# Mutating a minibinder against a DUF4313 domain-containing protein

The surface covered by this 86-residue minibinder consisted of strands and loops of a DUF4313 domain-containing protein from Bacillota, and mixed acidic with aromatic side chains.

Target sequence: MKEQPILGYDWEMGHEEIKLEIGTYYTGKGLYIGMLAKEDGVWESFSDLTVNLPFERSDVHEAFIQDFGSKEKLKFIQEHKLGKILPERGHSGFCTYAKVAFDLKRLEELDPEGMKRFYKDHPELEEQSQVPKKKKRNQMER

Starting design: SKPRKLVKVAKRLFKELHEGADPDDLLEEFQEVLKALGFSPEKQALVMAHMRFSIEKLKGIKDPMSYQEFANKSLLAIARLAFKGN

Here is the predicted structure of the unmutated complex.
Amino acid sequence: MKEQPILGYDWEMGHEEIKLEIGTYYTGKGLYIGMLAKEDGVWESFSDLTVNLPFERSDVHEAFIQDFGSKEKLKFIQEHKLGKILPERGHSGFCTYAKVAFDLKRLEELDPEGMKRFYKDHPELEEQSQVPKKKKRNQMER
Amino acid sequence: SKPRKLVKVAKRLFKELHEGADPDDLLEEFQEVLKALGFSPEKQALVMAHMRFSIEKLKGIKDPMSYQEFANKSLLAIARLAFKGN
């Protein structure tokens, strides 16, 4: 039985043990990454790592970072090697938002079922694989 | 953890407010959560005052992103009032 890796997350009010929940935002089909924490024996949503800015440009592997605990979330991203912080920022409402280029293969390690769903919503990603072109015939992910 | 539980409840109540829930019902529920978490009456009053203020301001915000951003500031302020320095 395969269990998702648990990641440490530190925020102003303490330390949390997090599982990632990966999916696709409805509006814009962008990368969604949620953070689950265990409460009374049940994994439930604690916070979102990402935020949906549908009017801002991003590639399929890029996402903007939620303003709630953004410094702590950027540190979390770096510590666990989830992606690279980009120089671009997004704008919406009262805030600006950091942008991250996520390592999709790393995300597969952390939530393989979520990434299967994400790839199902983005079949073009098989064409953009870093694997040699001949090897894209080896992945039947639909 | 108690801070995560309180933030979770407050976040849910702000979502319900956005969906049209009666503010008085939300305030009553939040008061019961504070009692269940074991806060003193003085602390409950302080946190409830901020929750009431937050609900009033959120009702006036129509832009979804501005709503979320103000709600997030309110969540952190509520957690600080409940668990830090008091």
């Amino acid at each position: 039985m395969k269990e998702q890796p648990i990641l440490g997350y530190d925020w102003e009010m303490g330390h949390e043990e997090i599982k990632l929940e990966i999916g696709t935002y409805y509006t814009g089909k962008g990368l969604y990454i949620g953070m689950l924490a265990k409460e009374d024996g049940v994994w439930e949503s604690f916070s979102d790592l990402t935020v949906n800015l549908p009017f801002e440009r991003s590639d399929v592997h890029e996402a903007f970072i939620q303003d709630f605990g953004s410094k702590e979330k950027l540190k979390f991203i770096q510590e666990h090697k989830l992606g690279k912080i980009l120089p671009e920022r997004g704008h919406s409402g009262f805030c600006t938002y950091a942008k991250v280029a996520f390592d999709l293969k790393r995300l597969e390690e952390l939530d393989p079922e979520g990434m299967k769903r994400f790839y199902k919503d983005h079949p073009e990603l098989e064409e953009q694989s870093q694997v040699p072109k001949k090897k894209k015939r080896n992945q039947m992910e639909r | 953890s108690k801070p995560r539980k309180l933030v979770k409840v407050a976040k849910r109540l702000f979502k319900e407010l956005h969906e049209g829930a009666d503010p008085d019902d939300l305030l009553e529920e939040f008061q019961e959560v504070l009692k269940a978490l074991g806060f003193s009456p003085e602390k409950q009053a302080l946190v409830m005052a901020h929750m009431r203020f937050s609900i009033e301001k959120l009702k006036g915000i129509k832009d979804p992103m501005s709503y979320q951003e103000f709600a997030n500031k309110s969540l952190l302020a509520i957690a600080r009032l409940a668990f830090k320095g008091n």

Binder helix 1 lay against target Trp11, Phe46 and nearby glutamates, while helix 4 reached from the target's Ser92–Tyr97 segment past Phe68 to Met13. All structures and binding effects described here came from computation, not experiment. The starting design served as the first running best, and mutations were carried forward only where stated.

## 1. p.Glu69Asn/p.Leu75Ala

Versus the running best, p.Glu69Asn/p.Leu75Ala was predicted to be a much weaker binder. In helix 4, the shorter Asn69 kept the hydrogen bond to target Tyr97 but lost that to the Phe94 backbone. Ala75 gave up a marginal contact with target Phe68. Reduced reach at position 69 may have mattered, although neither mutation was tested alone.

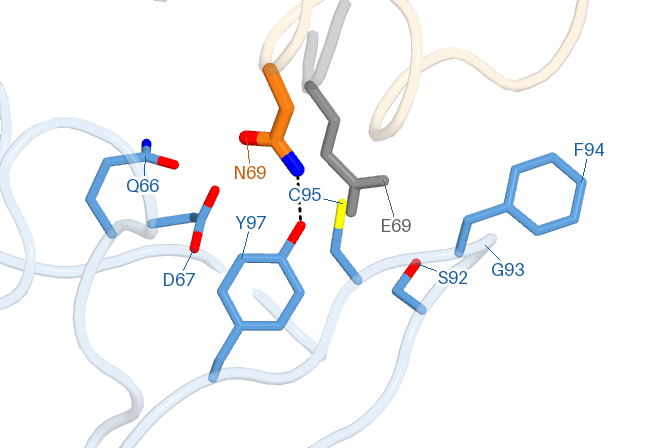
Binder p.Glu69Asn near target Phe94, Cys95 and Tyr97, with the old side chain gray, the new one orange and target residues blue. These views use one predicted model apiece and draw its polar contacts as dashes; the discussion ignores those that don't recur across predictions.

## 2. p.Lys11Trp/p.Arg80His

Of the running best and p.Lys11Trp/p.Arg80His, the running best was by far the better predicted binder. Lys11 in helix 1 had grazed target Phe46 and Ser47, and Arg80 in helix 4 had formed a salt bridge with target Glu12. The candidate could not be placed reliably, so added bulk and lost charge remained only possible explanations.

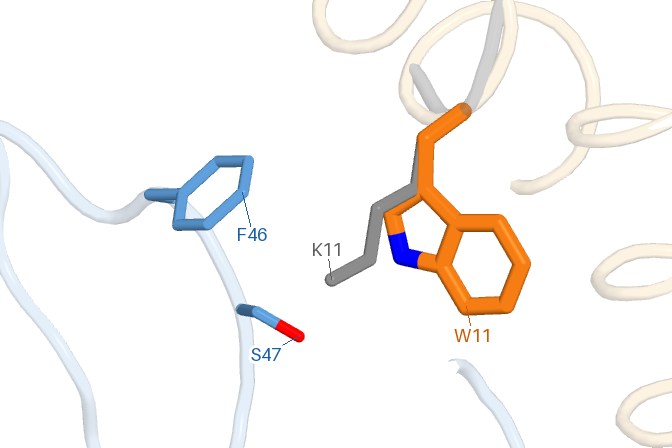
Binder p.Lys11Trp, laid onto the earlier pose, beside target Phe46 and Ser47.

## 3. p.Leu76Lys

Incorporating p.Leu76Lys was expected to reduce affinity. Leu76 in helix 4 had lightly touched target Glu12, Met13 and Phe68. Lysine no longer reached Met13, and binder Asn72 lost its hydrogen bond to target Asp67. A charged group probably suited this partly hydrophobic patch poorly.

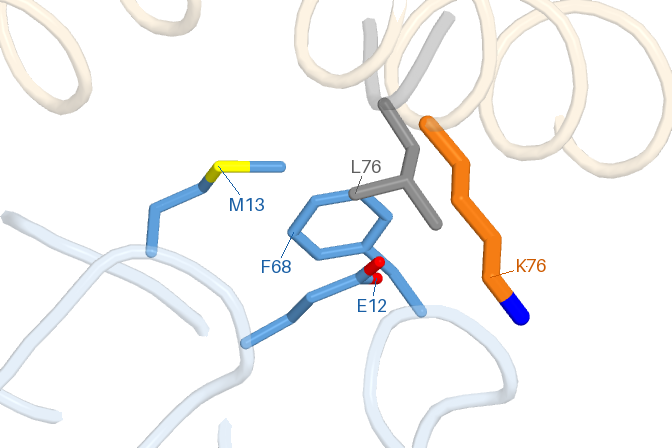
Binder p.Leu76Lys with target Glu12, Met13 and Phe68.

## 4. p.Lys8Gln/p.Arg80Tyr

The p.Lys8Gln/p.Arg80Tyr pair lowered predicted affinity. Gln8 in helix 1 traded a salt bridge with target Glu44 for a hydrogen bond to the Ser45 backbone and contact with Phe46. Tyr80 replaced the salt bridge to target Glu12 with a hydrogen bond. These neutral contacts apparently did not compensate, though the mutations' shares were unresolved.

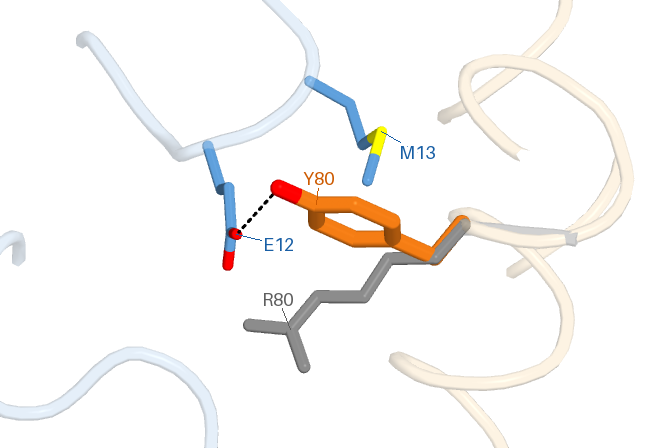
Binder p.Arg80Tyr beside target Glu12 and Met13.

## 5. p.Leu76Ser

What p.Leu76Ser did to modelled binding was weaken it. Serine retained only a faint contact with target Phe68, dropping Glu12 and Met13, and binder Gln68 lost its hydrogen bond to target Gln66. Together with the lysine result, this suggested that even a loosely fitted leucine supplied useful hydrophobic surface.

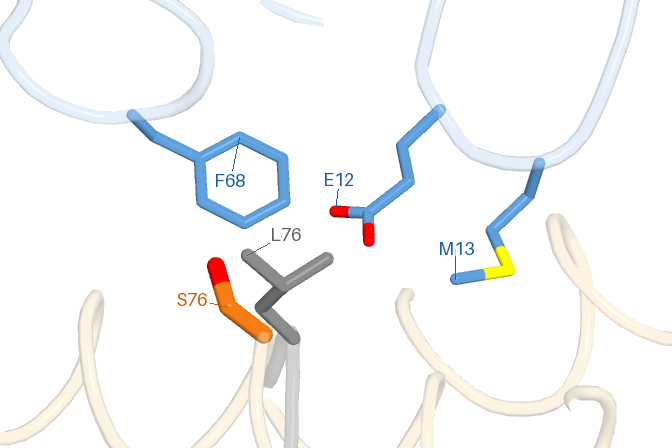
Binder p.Leu76Ser near target Glu12, Met13 and Phe68.

## 6. p.Met65Ser

The computed effect of p.Met65Ser on target engagement was a large reduction. Met65 in helix 4 had rested against target Leu53, Ser92 and Tyr97, whereas the candidate had no dependable binding orientation. Small, polar serine presumably could not fill the space that methionine had occupied.

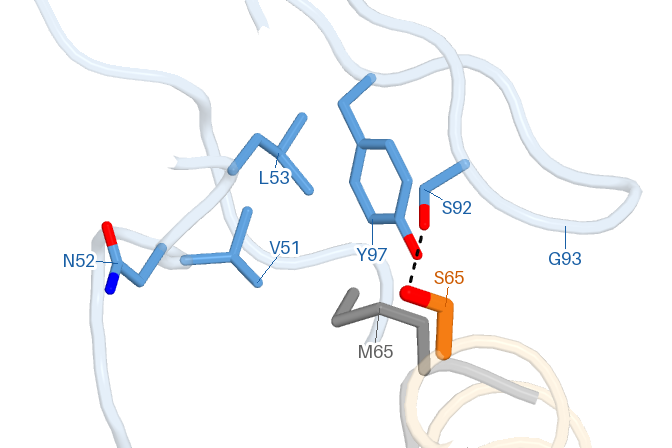
Binder p.Met65Ser with target Leu53, Ser92 and Tyr97.

## 7. p.Arg4Ala/p.Ser66Leu

Versus the running best, p.Arg4Ala/p.Ser66Leu was predicted to be the stronger binder. Ala4 in helix 1 surrendered salt bridges to target Glu16 and Glu39 but still touched Glu16 and Phe46. Leu66 in helix 4 added target Gly93 to the existing Phe94 contact. Binder Pro3 also gained target Trp11, and binder Val7 gained target Phe46 and Phe68.

Better nonpolar packing may have outweighed the lost charge pairs, but neither mutation could be credited alone. Both were carried forward in the new running best.

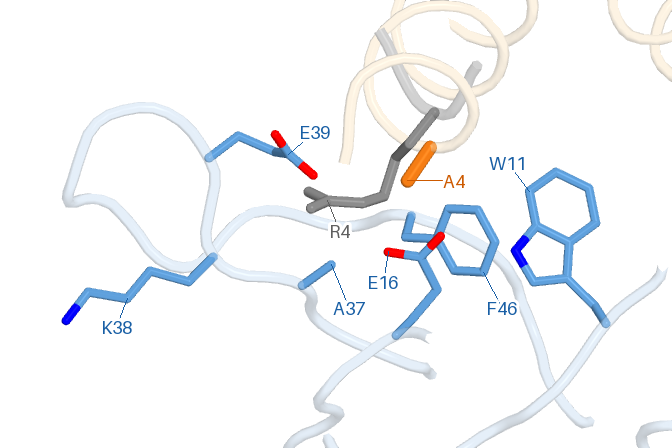
Binder p.Arg4Ala among target Trp11, Glu16, Glu39 and Phe46.

## 8. p.Lys8Trp/p.Gln68Thr

Between the running best and p.Lys8Trp/p.Gln68Thr, the prediction favored the running best. Trp8 exchanged the salt bridge with target Glu44 for a hydrogen bond and lay against Glu44 and Ser45. In helix 4, the shorter Thr68 lost the hydrogen bond to target Gln66. Either the bulky ring or that missing bond could have been responsible.

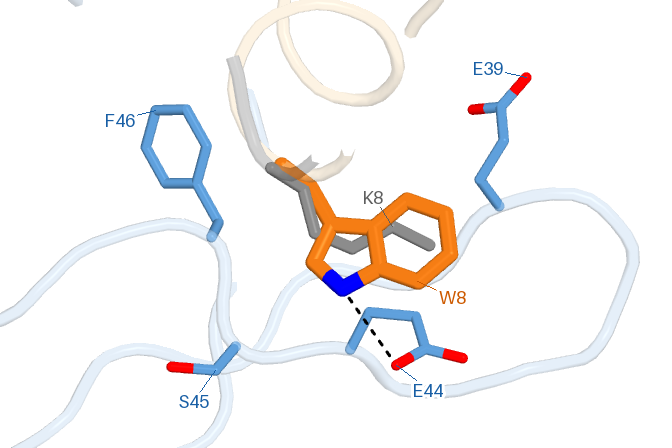
Binder p.Lys8Trp beside target Glu44, Ser45 and Phe46.

## 9. p.Met65Leu

Introducing p.Met65Leu was expected to lower affinity. Methionine had sat against target Ser92, whereas leucine only brushed Asn52, Leu53 and Ser92. Since serine had also fared poorly, the site seemed to prefer methionine's long, flexible chain, with hydrophobicity alone being insufficient.

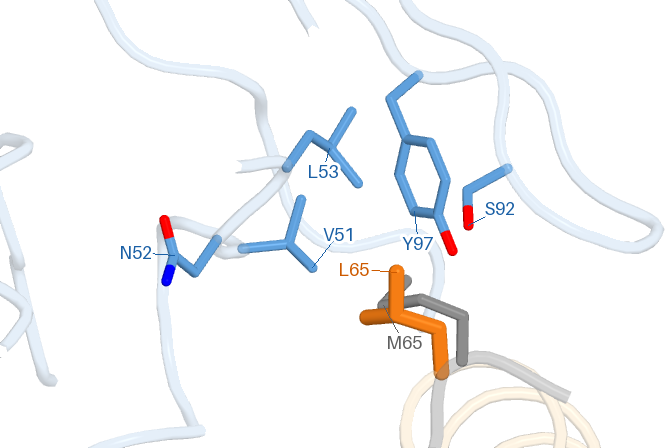
Binder p.Met65Leu near target Asn52, Leu53 and Ser92.

## 10. p.Gln68Glu/p.Glu69Gln

The p.Gln68Glu/p.Glu69Gln exchange reduced predicted affinity. Glu68 kept the hydrogen bond to target Gln66, while Gln69 kept those to target Tyr97 and the Phe94 backbone and added one to the Ser92 backbone. The contacts did not explain the decline, although the position of the negative charge may have mattered.

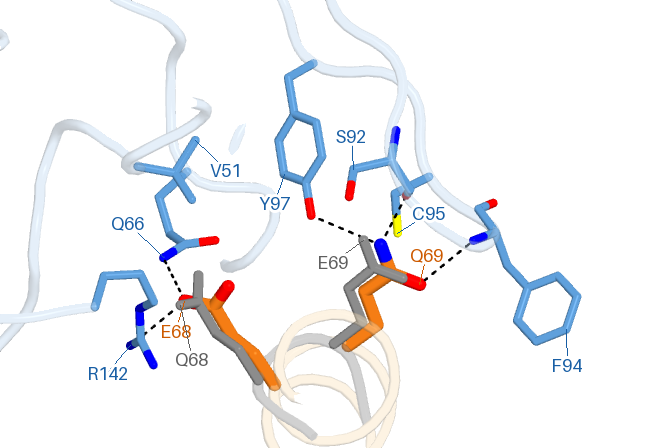
Binder p.Gln68Glu/p.Glu69Gln with target Gln66, Ser92, Phe94 and Tyr97.

## 11. p.Asn72Leu

In the model, p.Asn72Leu left binding about as it was. Asn72 in helix 4 had hydrogen-bonded to target Gln66 and touched Phe68, and leucine made nonpolar contact with both. Packing plausibly offset the lost bond, and the running best retained asparagine.

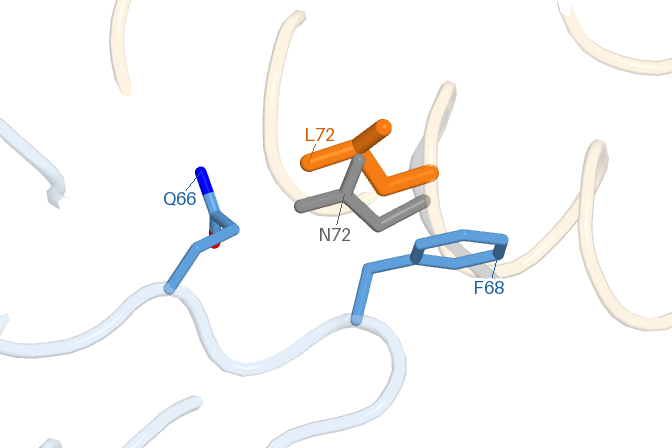
Binder p.Asn72Leu beside target Gln66 and Phe68.

## 12. p.Val7Ile/p.Glu69Ile

With p.Val7Ile/p.Glu69Ile, computed target engagement fell far below that of the running best. Ile7 in helix 1 kept target Trp11 and Phe46 but lost Phe68. Ile69, whose side chain cannot hydrogen-bond, released target Phe94 and Tyr97 and retained only Cys95. Neighboring binder Leu66 and Gln68 also lost contacts, suggesting that helix 4 had loosened, though the mutations were not separated.

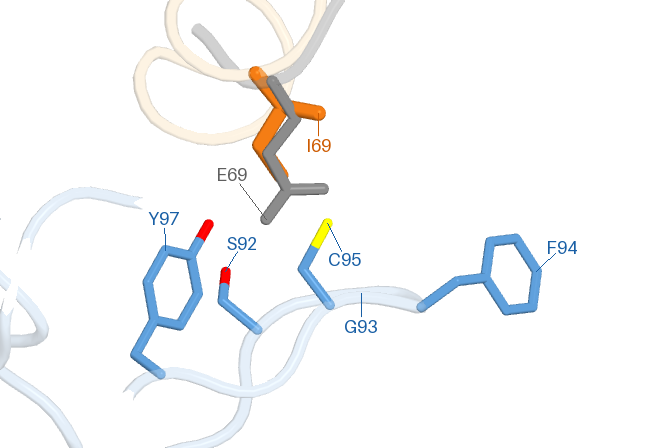
Binder p.Glu69Ile near target Phe94, Cys95 and Tyr97.

## 13. p.Val7Lys

Versus the running best, p.Val7Lys was probably a far weaker binder, according to the prediction. Val7 had nestled among target Trp11, Phe46 and Phe68, and with lysine no trustworthy complex emerged. Burying a long, charged side chain among these aromatic rings was likely costly.

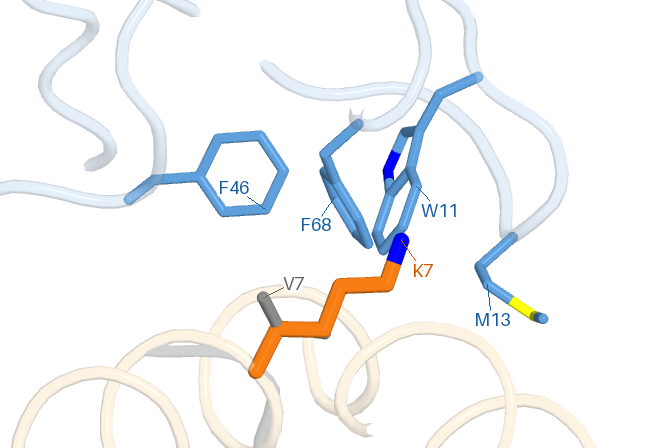
Binder p.Val7Lys, laid onto the earlier pose, among target Trp11, Phe46 and Phe68.

## 14. p.Gln68Gly

Of the running best and p.Gln68Gly, the better predicted binder was the running best. Glycine removed the hydrogen bond to target Gln66 and made no lasting contact of its own. That loss may have contributed, as may glycine's tendency to destabilize helices, although an earlier candidate carrying Glu68 had kept the bond and still declined.

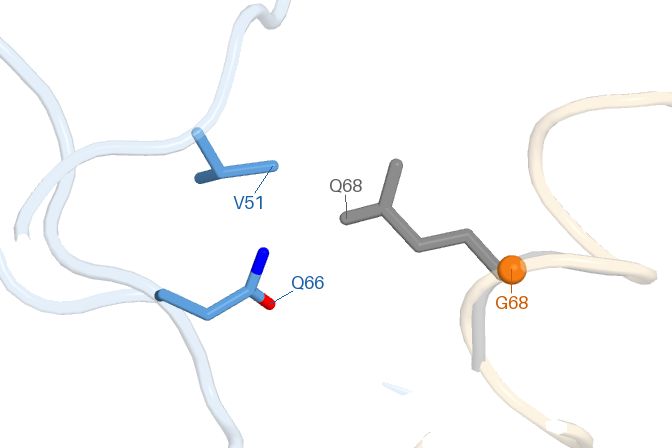
Binder p.Gln68Gly near target Val51 and Gln66.

## 15. p.Lys8Ile

Incorporating p.Lys8Ile was expected to boost affinity. Isoleucine gave up the salt bridge with target Glu44 and instead settled against Glu39, Glu44 and Phe46, while binder Lys11 gained contacts with target Ser45 and Ser47. A compact hydrophobic group apparently suited the phenyl ring and the glutamates' carbon stems. This candidate became the running best.

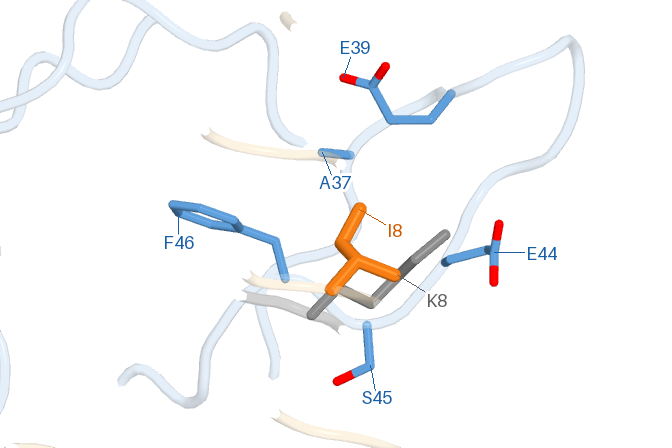
Binder p.Lys8Ile among target Glu39, Glu44 and Phe46.

## 16. p.Lys5Ile

The p.Lys5Ile mutation sharply reduced predicted affinity. Lys5 in helix 1 had lain along target Glu39 and formed salt bridges with Asp40 and Glu44, whereas isoleucine found no consistent partner. The binder shifted, and its Met65 lost target Leu53 and Ser92. Unlike the charge at position 8, this one seemed to help hold the binder in place.

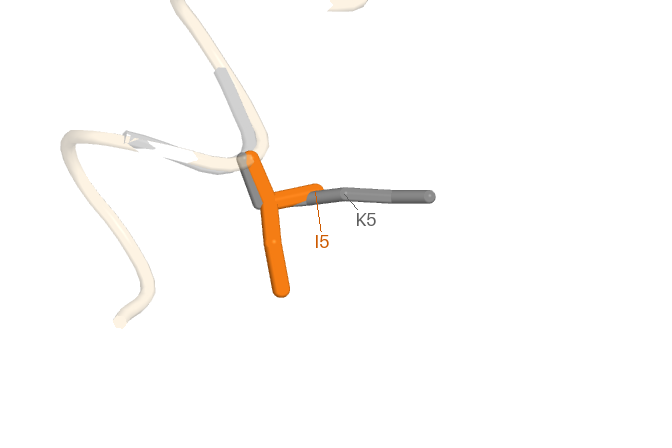
Binder p.Lys5Ile, with the old binder laid onto the new pose and no target residue close enough to draw.

## 17. p.Ile8Tyr

What p.Ile8Tyr did to computed binding was weaken it. Tyrosine kept target Glu39 and Glu44 but lost Phe46, and binder Lys11 lost contact with target Ser47. Tryptophan had likewise missed Phe46, and polar glutamine had touched it in a candidate that still declined, suggesting that both shape and hydrophobicity counted.

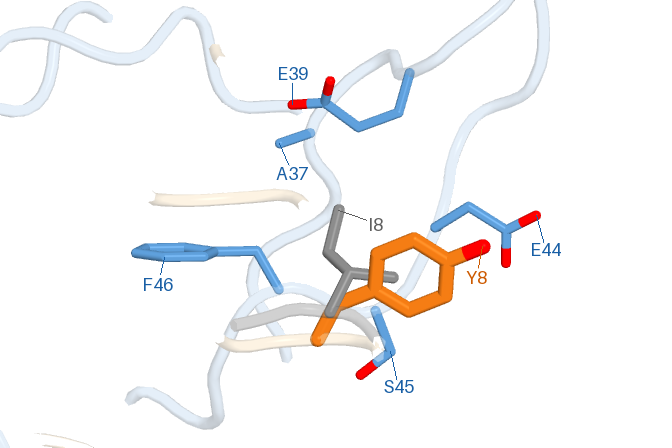
Binder p.Ile8Tyr beside target Glu39, Glu44 and Phe46.

## 18. p.Glu69Leu/p.Leu76Arg

The modelled effect of p.Glu69Leu/p.Leu76Arg on target engagement was a steep drop. Leu69 lost the hydrogen bonds to target Phe94 and Tyr97, and binder Met65, Leu66 and Gln68 also shed contacts. Arg76 still lay against target Phe68. The pattern resembled that of the Ile69 candidate, but earlier replacements of Leu76 had been unfavorable alone, so both mutations may have contributed.

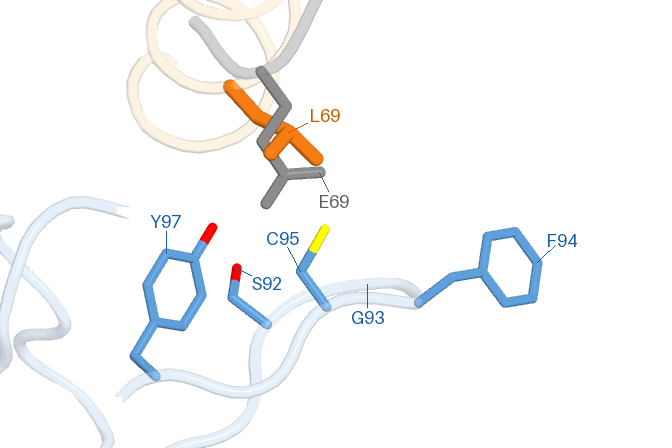
Binder p.Glu69Leu near target Phe94, Cys95 and Tyr97.

## The final design and the target's preferences

The best design overall carried p.Arg4Ala/p.Lys8Ile/p.Ser66Leu. It was predicted to bind far better than the starting design, with a confidently modelled interface.

Final design: SKPAKLVIVAKRLFKELHEGADPDDLLEEFQEVLKALGFSPEKQALVMAHMRFSIEKLKGIKDPMLYQEFANKSLLAIARLAFKGN

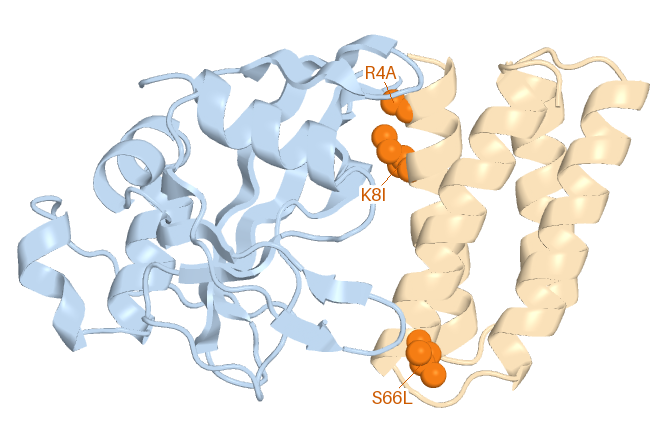
The whole final complex, with the target pale blue, the binder pale orange and side chains differing from the start as orange spheres.

On binder helix 1, the predictions favored compact nonpolar residues, Val7 and Ile8, against the target's Trp11 and Phe46 patch, with positively charged Lys5 facing target Asp40 and Glu44. Ala4 was favored together with Leu66 of helix 4, which covered target Phe94.

On binder helix 4, they favored flexible Met65 against target Leu53 and Ser92, polar Gln68 toward target Gln66, and hydrophobic Leu76 beside target Phe68. Position 72 accepted asparagine or leucine. Paired mutations also supported keeping Glu69, hydrogen-bonded to target Tyr97 and the Phe94 backbone, and, more tentatively, Lys11 and Arg80 opposite target Asp48 and Glu12.

The predictions argued against charge at binder position 7, large aromatics at 8, shorter side chains at 65, polar ones at 76, and nonpolar replacements at 5 or 69.